# Substitutions in a minibinder against a YdhG-like protein

The target is a YdhG-like domain-containing protein from Halobacteriovoraceae.

Target sequence: MKMKDLFKHYPSEVRKRLLELRQLILSVAAKTDGVGEIEECLKWGELSFVTSQTKSGSTIRIDWKQRDPNHYHLYVNCQTKLISIFKEIYPDDFEYGGSRSLSLPLKKRLPKGKLSKCIEIALTYNLKNYKNFFNL

Starting binder: MVDSIEYKGKTISIGFSAIIDGYELLLIAPDNEPDRLYMELLLKNKNGKPVADLRLDVYKDGEVEAVVDFFKGKEKEISEEEAKEIAKKFLELV

A model of the two together, with the target as the first chain:
């Protein structure tokens, strides 16, 4: 997968935001012990970040949809508790959808601090603590 | 995390399957998105072998979008158009 070809058919401001989000995900992965090298691939046309080397986390995906042109999205596996965990930590900071989506307004700056924590949790989800976050 | 979704007054749960044109579609993961019903499906051929992963998005306005990712080496077994049509027929059977 070639970085310069990522999102090339999207509007330029969308492409800028998705590339910023991509770099944030890769930066968090590099700084987080136990995550290892990230495999980037496309799944259903969405850029995906897989902890294939360590299996430390759940797959993150990012994309933009023409049907919701003013937002771009970070997606997680809907069969995890990740969105519920994010809502507990940051109840008022992000727009959440269902069990898999965290939506970001296109026109606002990427909120790197809080979003980095969400990314870290996703990338370390299979480490023992997060599956039992709610003592469930 | 959800184990099921509601579609046309019926509950569709993980593991629901249907046979369409000799292919089996199996619901792997459903979700209720704000603007759509989201479904991950596994497509199997007549011999029970996985052929593709599919996503179905059913929007509030009734529009249905399907996206197909074939497993390696399975791209010639069925066309992308045929796989999408099978996925849409799956919704008709629910």
């Amino acid at each position: 997968m070639k970085m310069k070809d990522l999102f090339k058919h999207y509007p330029s401001e969308v492409r800028k935001r998705l590339l910023e989000l991509r770099q944030l995900i890769l930066s968090v992965a590099a700084k987080t012990d136990g995550v290892g090298e990230i495999e980037e691939c496309l799944k259903w046309g969405e850029l995906s970040f897989v902890t294939s080397q360590t299996k430390s986390g759940s797959t993150i995906r990012i994309d933009w949809k023409q049907r919701d042109p003013n937002h771009y999205h970070l997606y997680v596996n809907c069969q995890t508790k990740l969105i519920s965990i994010f809502k507990e930590i940051y109840p008022d900071d992000f727009e959440y959808g269902g069990s898999r989506s965290l939506s970001l307004p296109l026109k606002k700056r990427l909120p790197k601090g809080k979003l980095s924590k969400c990314i870290e949790i996703a990338l370390t989800y299979n480490l023992k603590n997060y599956k039992n976050f709610f003592n469930l | 995390m959800v184990d099921s979704i509601e579609y046309k007054g019926k509950t569709i749960s993980i593991g629901f399957s249907a046979i369409i044109d000799g292919y089996e579609l199996l619901l792997i993961a459903p979700d209720n998105e704000p603007d759509r019903l989201y479904m991950e499906l596994l497509l199997k051929n007549k011999n029970g072998k996985p052929v593709a992963d599919l996503r179905l998005d059913v929007y509030k306005d009734g529009e249905v979008e399907a996206v197909v990712d074939f497993f390696k080496g399975k791209e010639k077994e069925i066309s992308e158009e045929e796989a999408k049509e099978i996925a849409k027929k799956f919704l008709e059977l629910v």

All structures and effects on binding are computed predictions that have not been tested experimentally.

## Around target W44, R67 and Q79

The first candidate carries E40→R + D61→F. Binder E40 lies against target W44, and D61 forms a salt bridge with target R67. The predicted grip loosens greatly, and the starting design remains the parent sequence. No reliable complex emerges. Removing acids and adding a base probably suits this arginine- and lysine-rich surface poorly, though neither substitution is isolated.

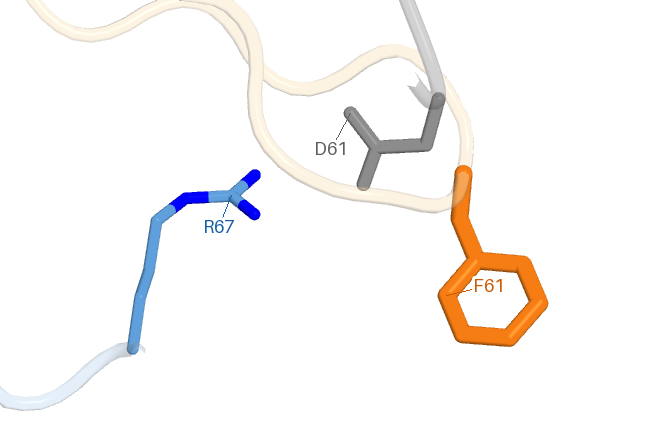
D61→F near target R67, overlaid on the earlier pose, with the old side chain gray, the new one orange and target residues blue. Only one of the repeated predictions is pictured each time, with dashes for its possible hydrogen bonds; the text counts only contacts that most of the models share.

V67→F changes a binder strand residue resting on target W44. It presumably makes the binder superior to the parent sequence, and is carried forward. F67 still meets W44, and its ring may cover the indole more fully, outweighing losses that include the salt bridge from binder E65 to target R67.

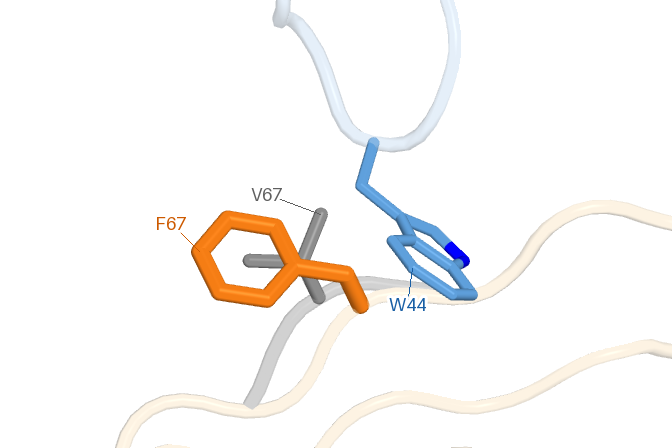
V67→F beside target W44.

In A29→S + N32→H + L54→I, binder A29 contacts target Q79, while N32 grazes target G97 and G98, and L54 grazes W44. Predicted affinity falls far below that of the parent sequence. H32 gains a backbone hydrogen bond with G98, but S29 only brushes target C78 and Q79, and binder M1 loses its hydrogen bond to target S99. Looser packing at Q79 may contribute.

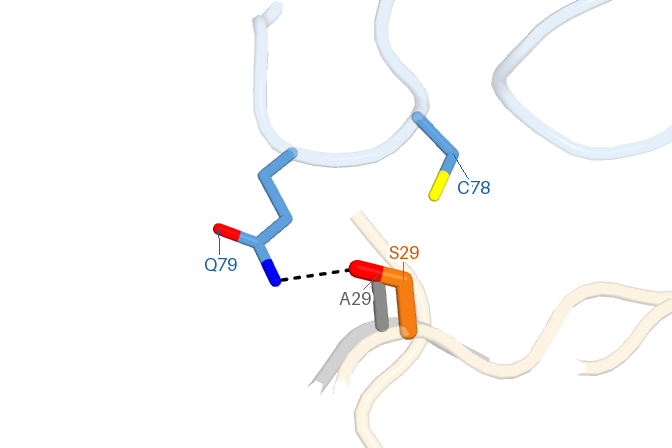
A29→S beside target C78 and Q79.

L54→E alters that marginal neighbor of target W44 on its own. Modeled binding deteriorates sharply, and the binder finds no dependable placement. So faint a contact explains little; the charge may instead disturb the strand carrying binder D53 and R55.

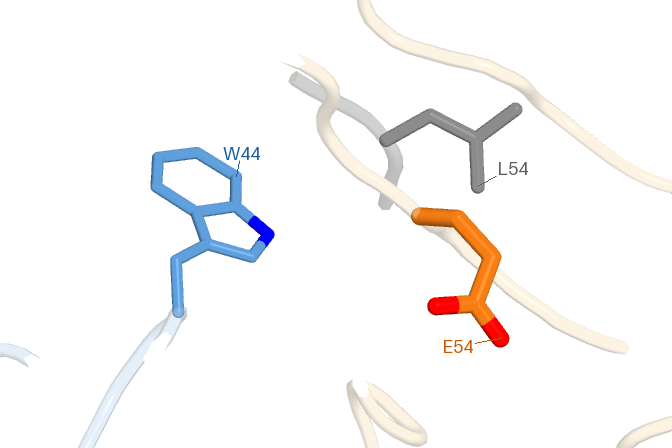
L54→E near target W44, overlaid on the earlier pose.

D53→V + R55→M replaces both those residues. D53 pairs with target K43 and hydrogen-bonds to W44 through the backbone. R55 lies on W44 and pairs with target E46, though close to the positive K65 and R100. The predicted grip is much weaker, with no convincing pose. Losing the salt bridges plausibly costs more than relieving the repulsion gains.

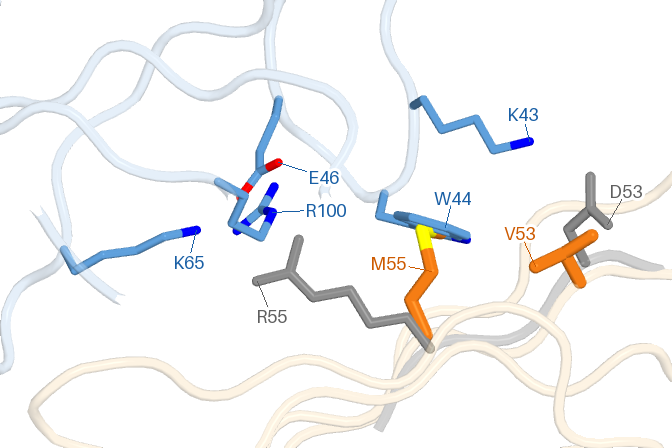
D53→V + R55→M near target K43, W44 and E46, overlaid on the earlier pose.

## The target's Q79 and G98–R100 loops

In P30→K + D35→Y, binder P30 skims target C78 and Q79, and D35 has no lasting partner. The candidate is predicted to be far inferior to the parent sequence. Y35 hydrogen-bonds to target Y75, and binder Y38 to target R61, but M1 and V2 lose their hold on target Q79 and S99. Release of the binder's N-terminus may outweigh the new bonds.

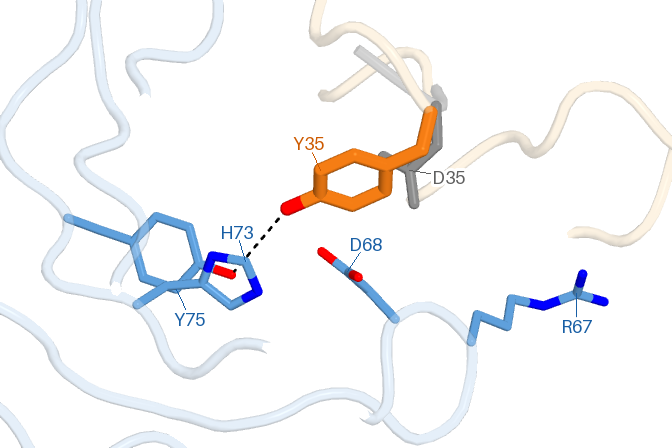
D35→Y among target R67, D68, H73 and Y75.

M1→P + V2→L alters that terminus, where M1 rests on target Q79 and makes a backbone hydrogen bond to S99, and V2 makes one to Q79. Predicted affinity rises above that of the parent sequence, and both substitutions are kept. The Q79 contacts persist, while the S99 bond and the bond from binder D53 to target W44 disappear. The contacts do not explain the gain, although proline may stiffen the terminus.

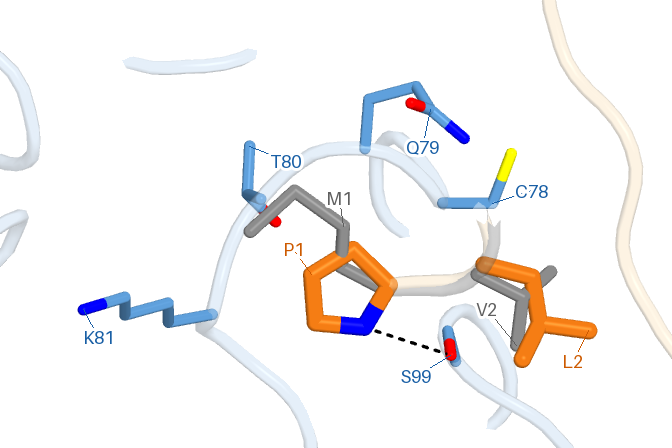
M1→P + V2→L near target C78, Q79, T80, K81 and S99.

D31→E lengthens a binder side chain that nestles against target C78, G98 and S99 and hydrogen-bonds to S99 and the R100 backbone. Computed binding worsens greatly. E31 keeps the S99 bonds but loses the R100 bond, while binder L2 loses its bond to target Q79 and E33 its packing against R100. Since the charge is unchanged, the extra methylene probably disrupts a close fit.

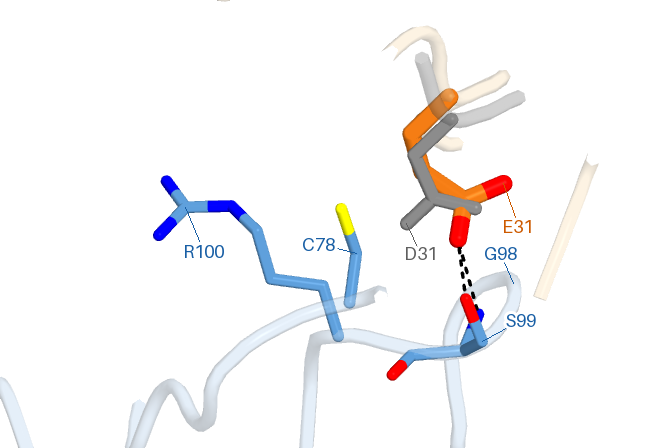
D31→E against target C78, G98, S99 and R100.

I5→V + P30→V changes a binder residue away from the target and the proline skimming target C78 and Q79. The predicted grip loosens, and the pair is not adopted here. V30 only grazes C78. Binder I28 gains a backbone bond to Q79 as L2 loses one, and D53 regains its bond to target W44, an exchange that leaves the decline unexplained.

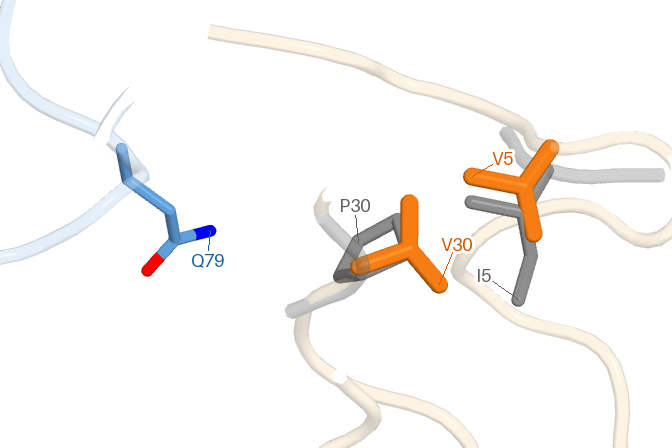
I5→V + P30→V, with target Q79.

I5→V + P30→V + R36→L repeats the pair and also replaces binder R36, which sits near the like charges of target K65 and R100. This candidate is expected to bind better than the parent sequence, and all three substitutions are retained. L36 makes no sustained target contact, but binder Y38 now hydrogen-bonds to target R61, and D53 both bonds to and rests on W44. Comparison with the preceding candidate credits R36→L, most likely for removing repulsion.

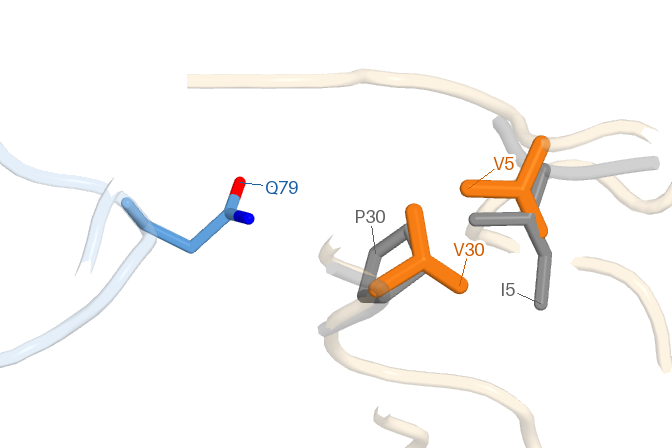
I5→V + P30→V in the candidate that also carries R36→L, with target Q79.

## The R67 edge and positions outside the interface

In E63→V + E75→D, binder E63 forms a salt bridge with target R67, and E75 has no regular partner. Predicted affinity is about level with that of the parent sequence, which stays in place. V63 lies against R67, and D75 remains uninvolved. Nonpolar contact may compensate for the lost bridge, particularly with binder D61 still available to balance the charge.

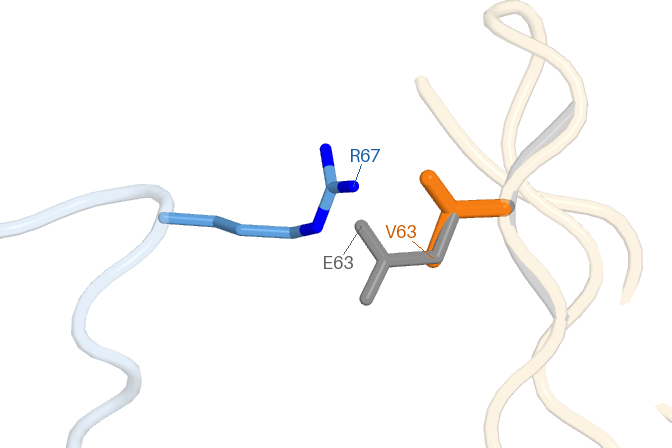
E63→V beside target R67.

I20→V shortens a binder strand residue with no consistent target contact. Modeled binding is essentially unchanged, and the substitution is not kept. V20 also stays clear of the target, and the fold apparently tolerates one less methyl group.

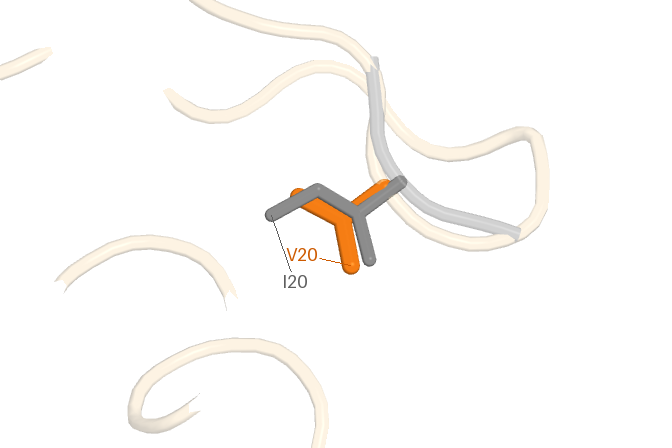
I20→V, with no target residue close enough to be drawn.

V64→I enlarges another binder strand residue outside the interface. The predicted grip stays about as it was, so the parent sequence stands. I64 gains no partner, as might be expected of so conservative a change.

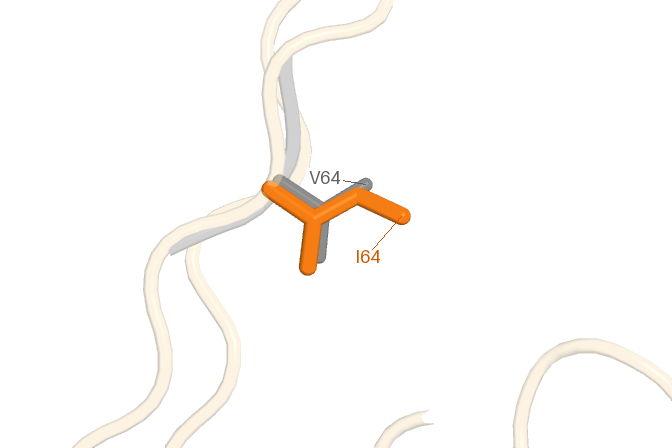
V64→I, with no target residue near enough to appear.

## The binder's sheet and helix, and target W44 and R100

Y38→E + E40→Q + Y59→Q alters the binder's sheet. Y38 hydrogen-bonds to target R61 and lies against C78 and R100, E40 meets W44, and Y59 meets R67. The candidate is presumably a far poorer binder than the parent sequence. No trustworthy complex is obtained. Losing the aromatic surfaces against the arginines is a plausible cause, but the individual effects cannot be separated.

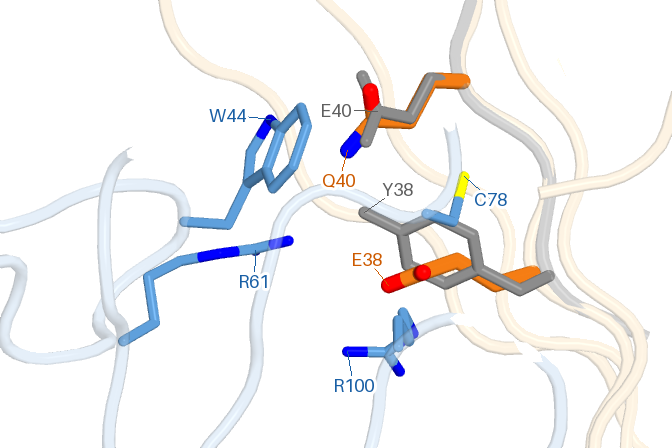
Y38→E + E40→Q near target W44, R61, C78 and R100, overlaid on the earlier pose.

E40→Y changes only the binder glutamate beside target W44. Expected affinity drops far below that of the parent sequence. Y40 still touches W44, and binder D31 gains a bond to target S99, but hydrogen bonds from L2 to target Q79, Y38 to R61 and D53 to W44 are lost. Every candidate replacing E40 fares badly, suggesting that its charge or exact shape matters.

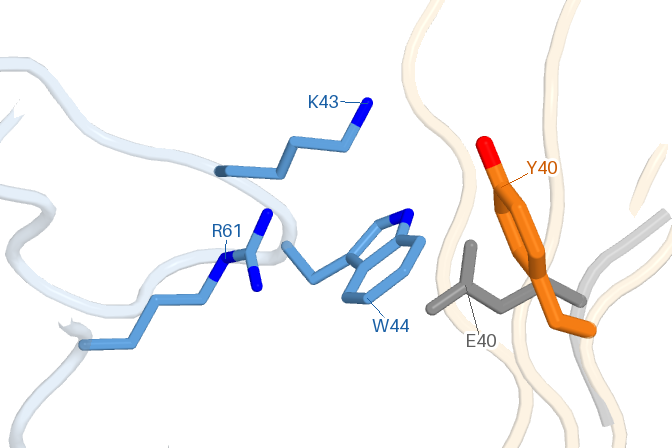
E40→Y among target K43, W44 and R61.

A18→V + E80→K changes a strand position and a helix position in the binder, neither in regular contact with the target. Predicted binding improves, and both substitutions join the parent sequence. The new residues also stay out of the interface, so contacts offer no explanation. An indirect effect on the fold is possible, since valine favors strands.

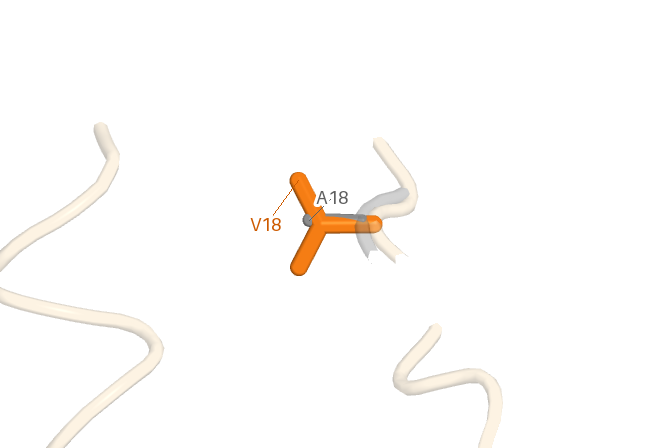
A18→V, with no target residue within drawing range.

E33→Y replaces a binder glutamate that lies along target R100 and forms a salt bridge with it. The computed grip weakens greatly, and the model settles on no credible arrangement. A neutral, bulky ring probably cannot replace the charge pairing.

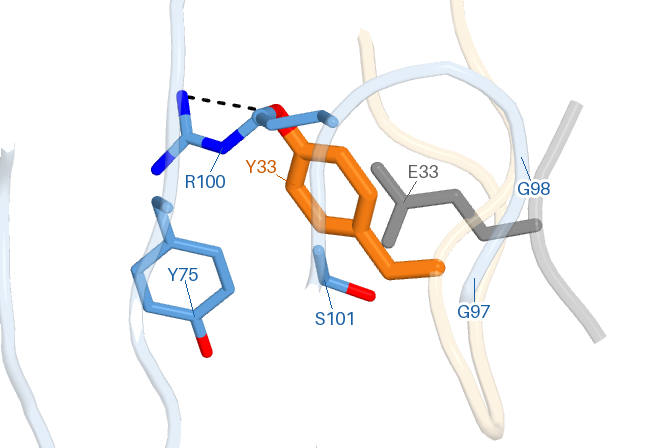
E33→Y near target Y75, G97, G98, R100 and S101.

In D31→S + N32→H, binder D31 fits against target C78, G98 and S99 and bonds to the S99 and R100 backbone, while N32 grazes G98. The candidate is predicted to be inferior to the parent sequence and is set aside. S31 retains only the C78 contact and the S99 backbone bond, H32 remains marginal, and a backbone bond to target Q79 shifts from binder L2 to I28. Serine may be too short to serve the whole loop, although its effect is not isolated.

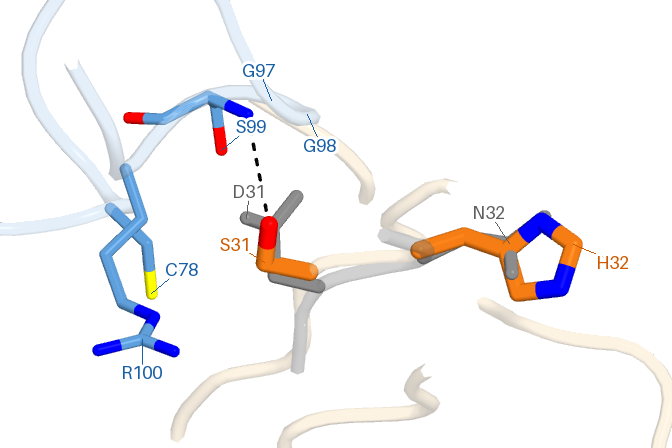
D31→S + N32→H beside target C78 and G97 through R100.

## The complete interface

The best design carries M1→P + V2→L + I5→V + A18→V + P30→V + R36→L + V67→F + E80→K. It is predicted to bind far better than the starting design, with a confidently modeled interface.

Final binder: PLDSVEYKGKTISIGFSVIIDGYELLLIAVDNEPDLLYMELLLKNKNGKPVADLRLDVYKDGEVEAFVDFFKGKEKEISKEEAKEIAKKFLELV

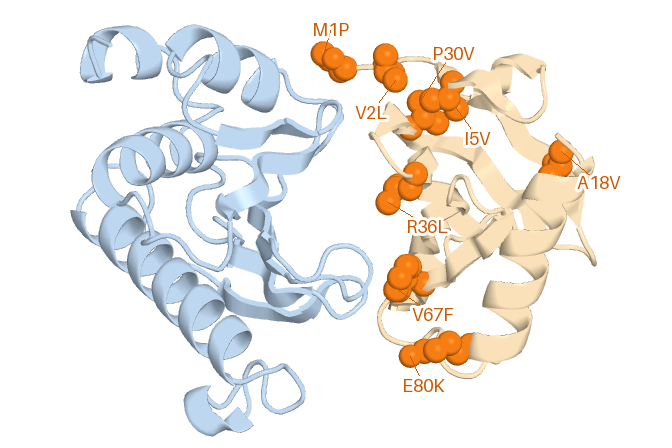
The final complex, with the target pale blue, the binder pale orange and side chains that differ from the start as orange spheres.

The predictions favor a binder that surrounds target W44, with an aromatic residue at position 67, glutamate at 40, and D53, R55 and D69 alongside. R55 also pairs with target E46. At the target's G98–R100 loop, they favor aspartate at binder position 31, glutamate at 33 to pair with R100, and Y38 reaching target R61. Target Q79 is held by packing from binder P1 and A29 and by backbone bonds from L2 and V30. Target R67 is met by binder Y59, D61 and E63, the last apparently replaceable by valine.

The predictions disfavor arginine at binder position 36, near target K65 and R100, as well as glutamate at 31 or 54 and tyrosine at 33 or 40. Added bulk appears useful at position 67, but the acids at 31, 33 and 40 are best left as they are.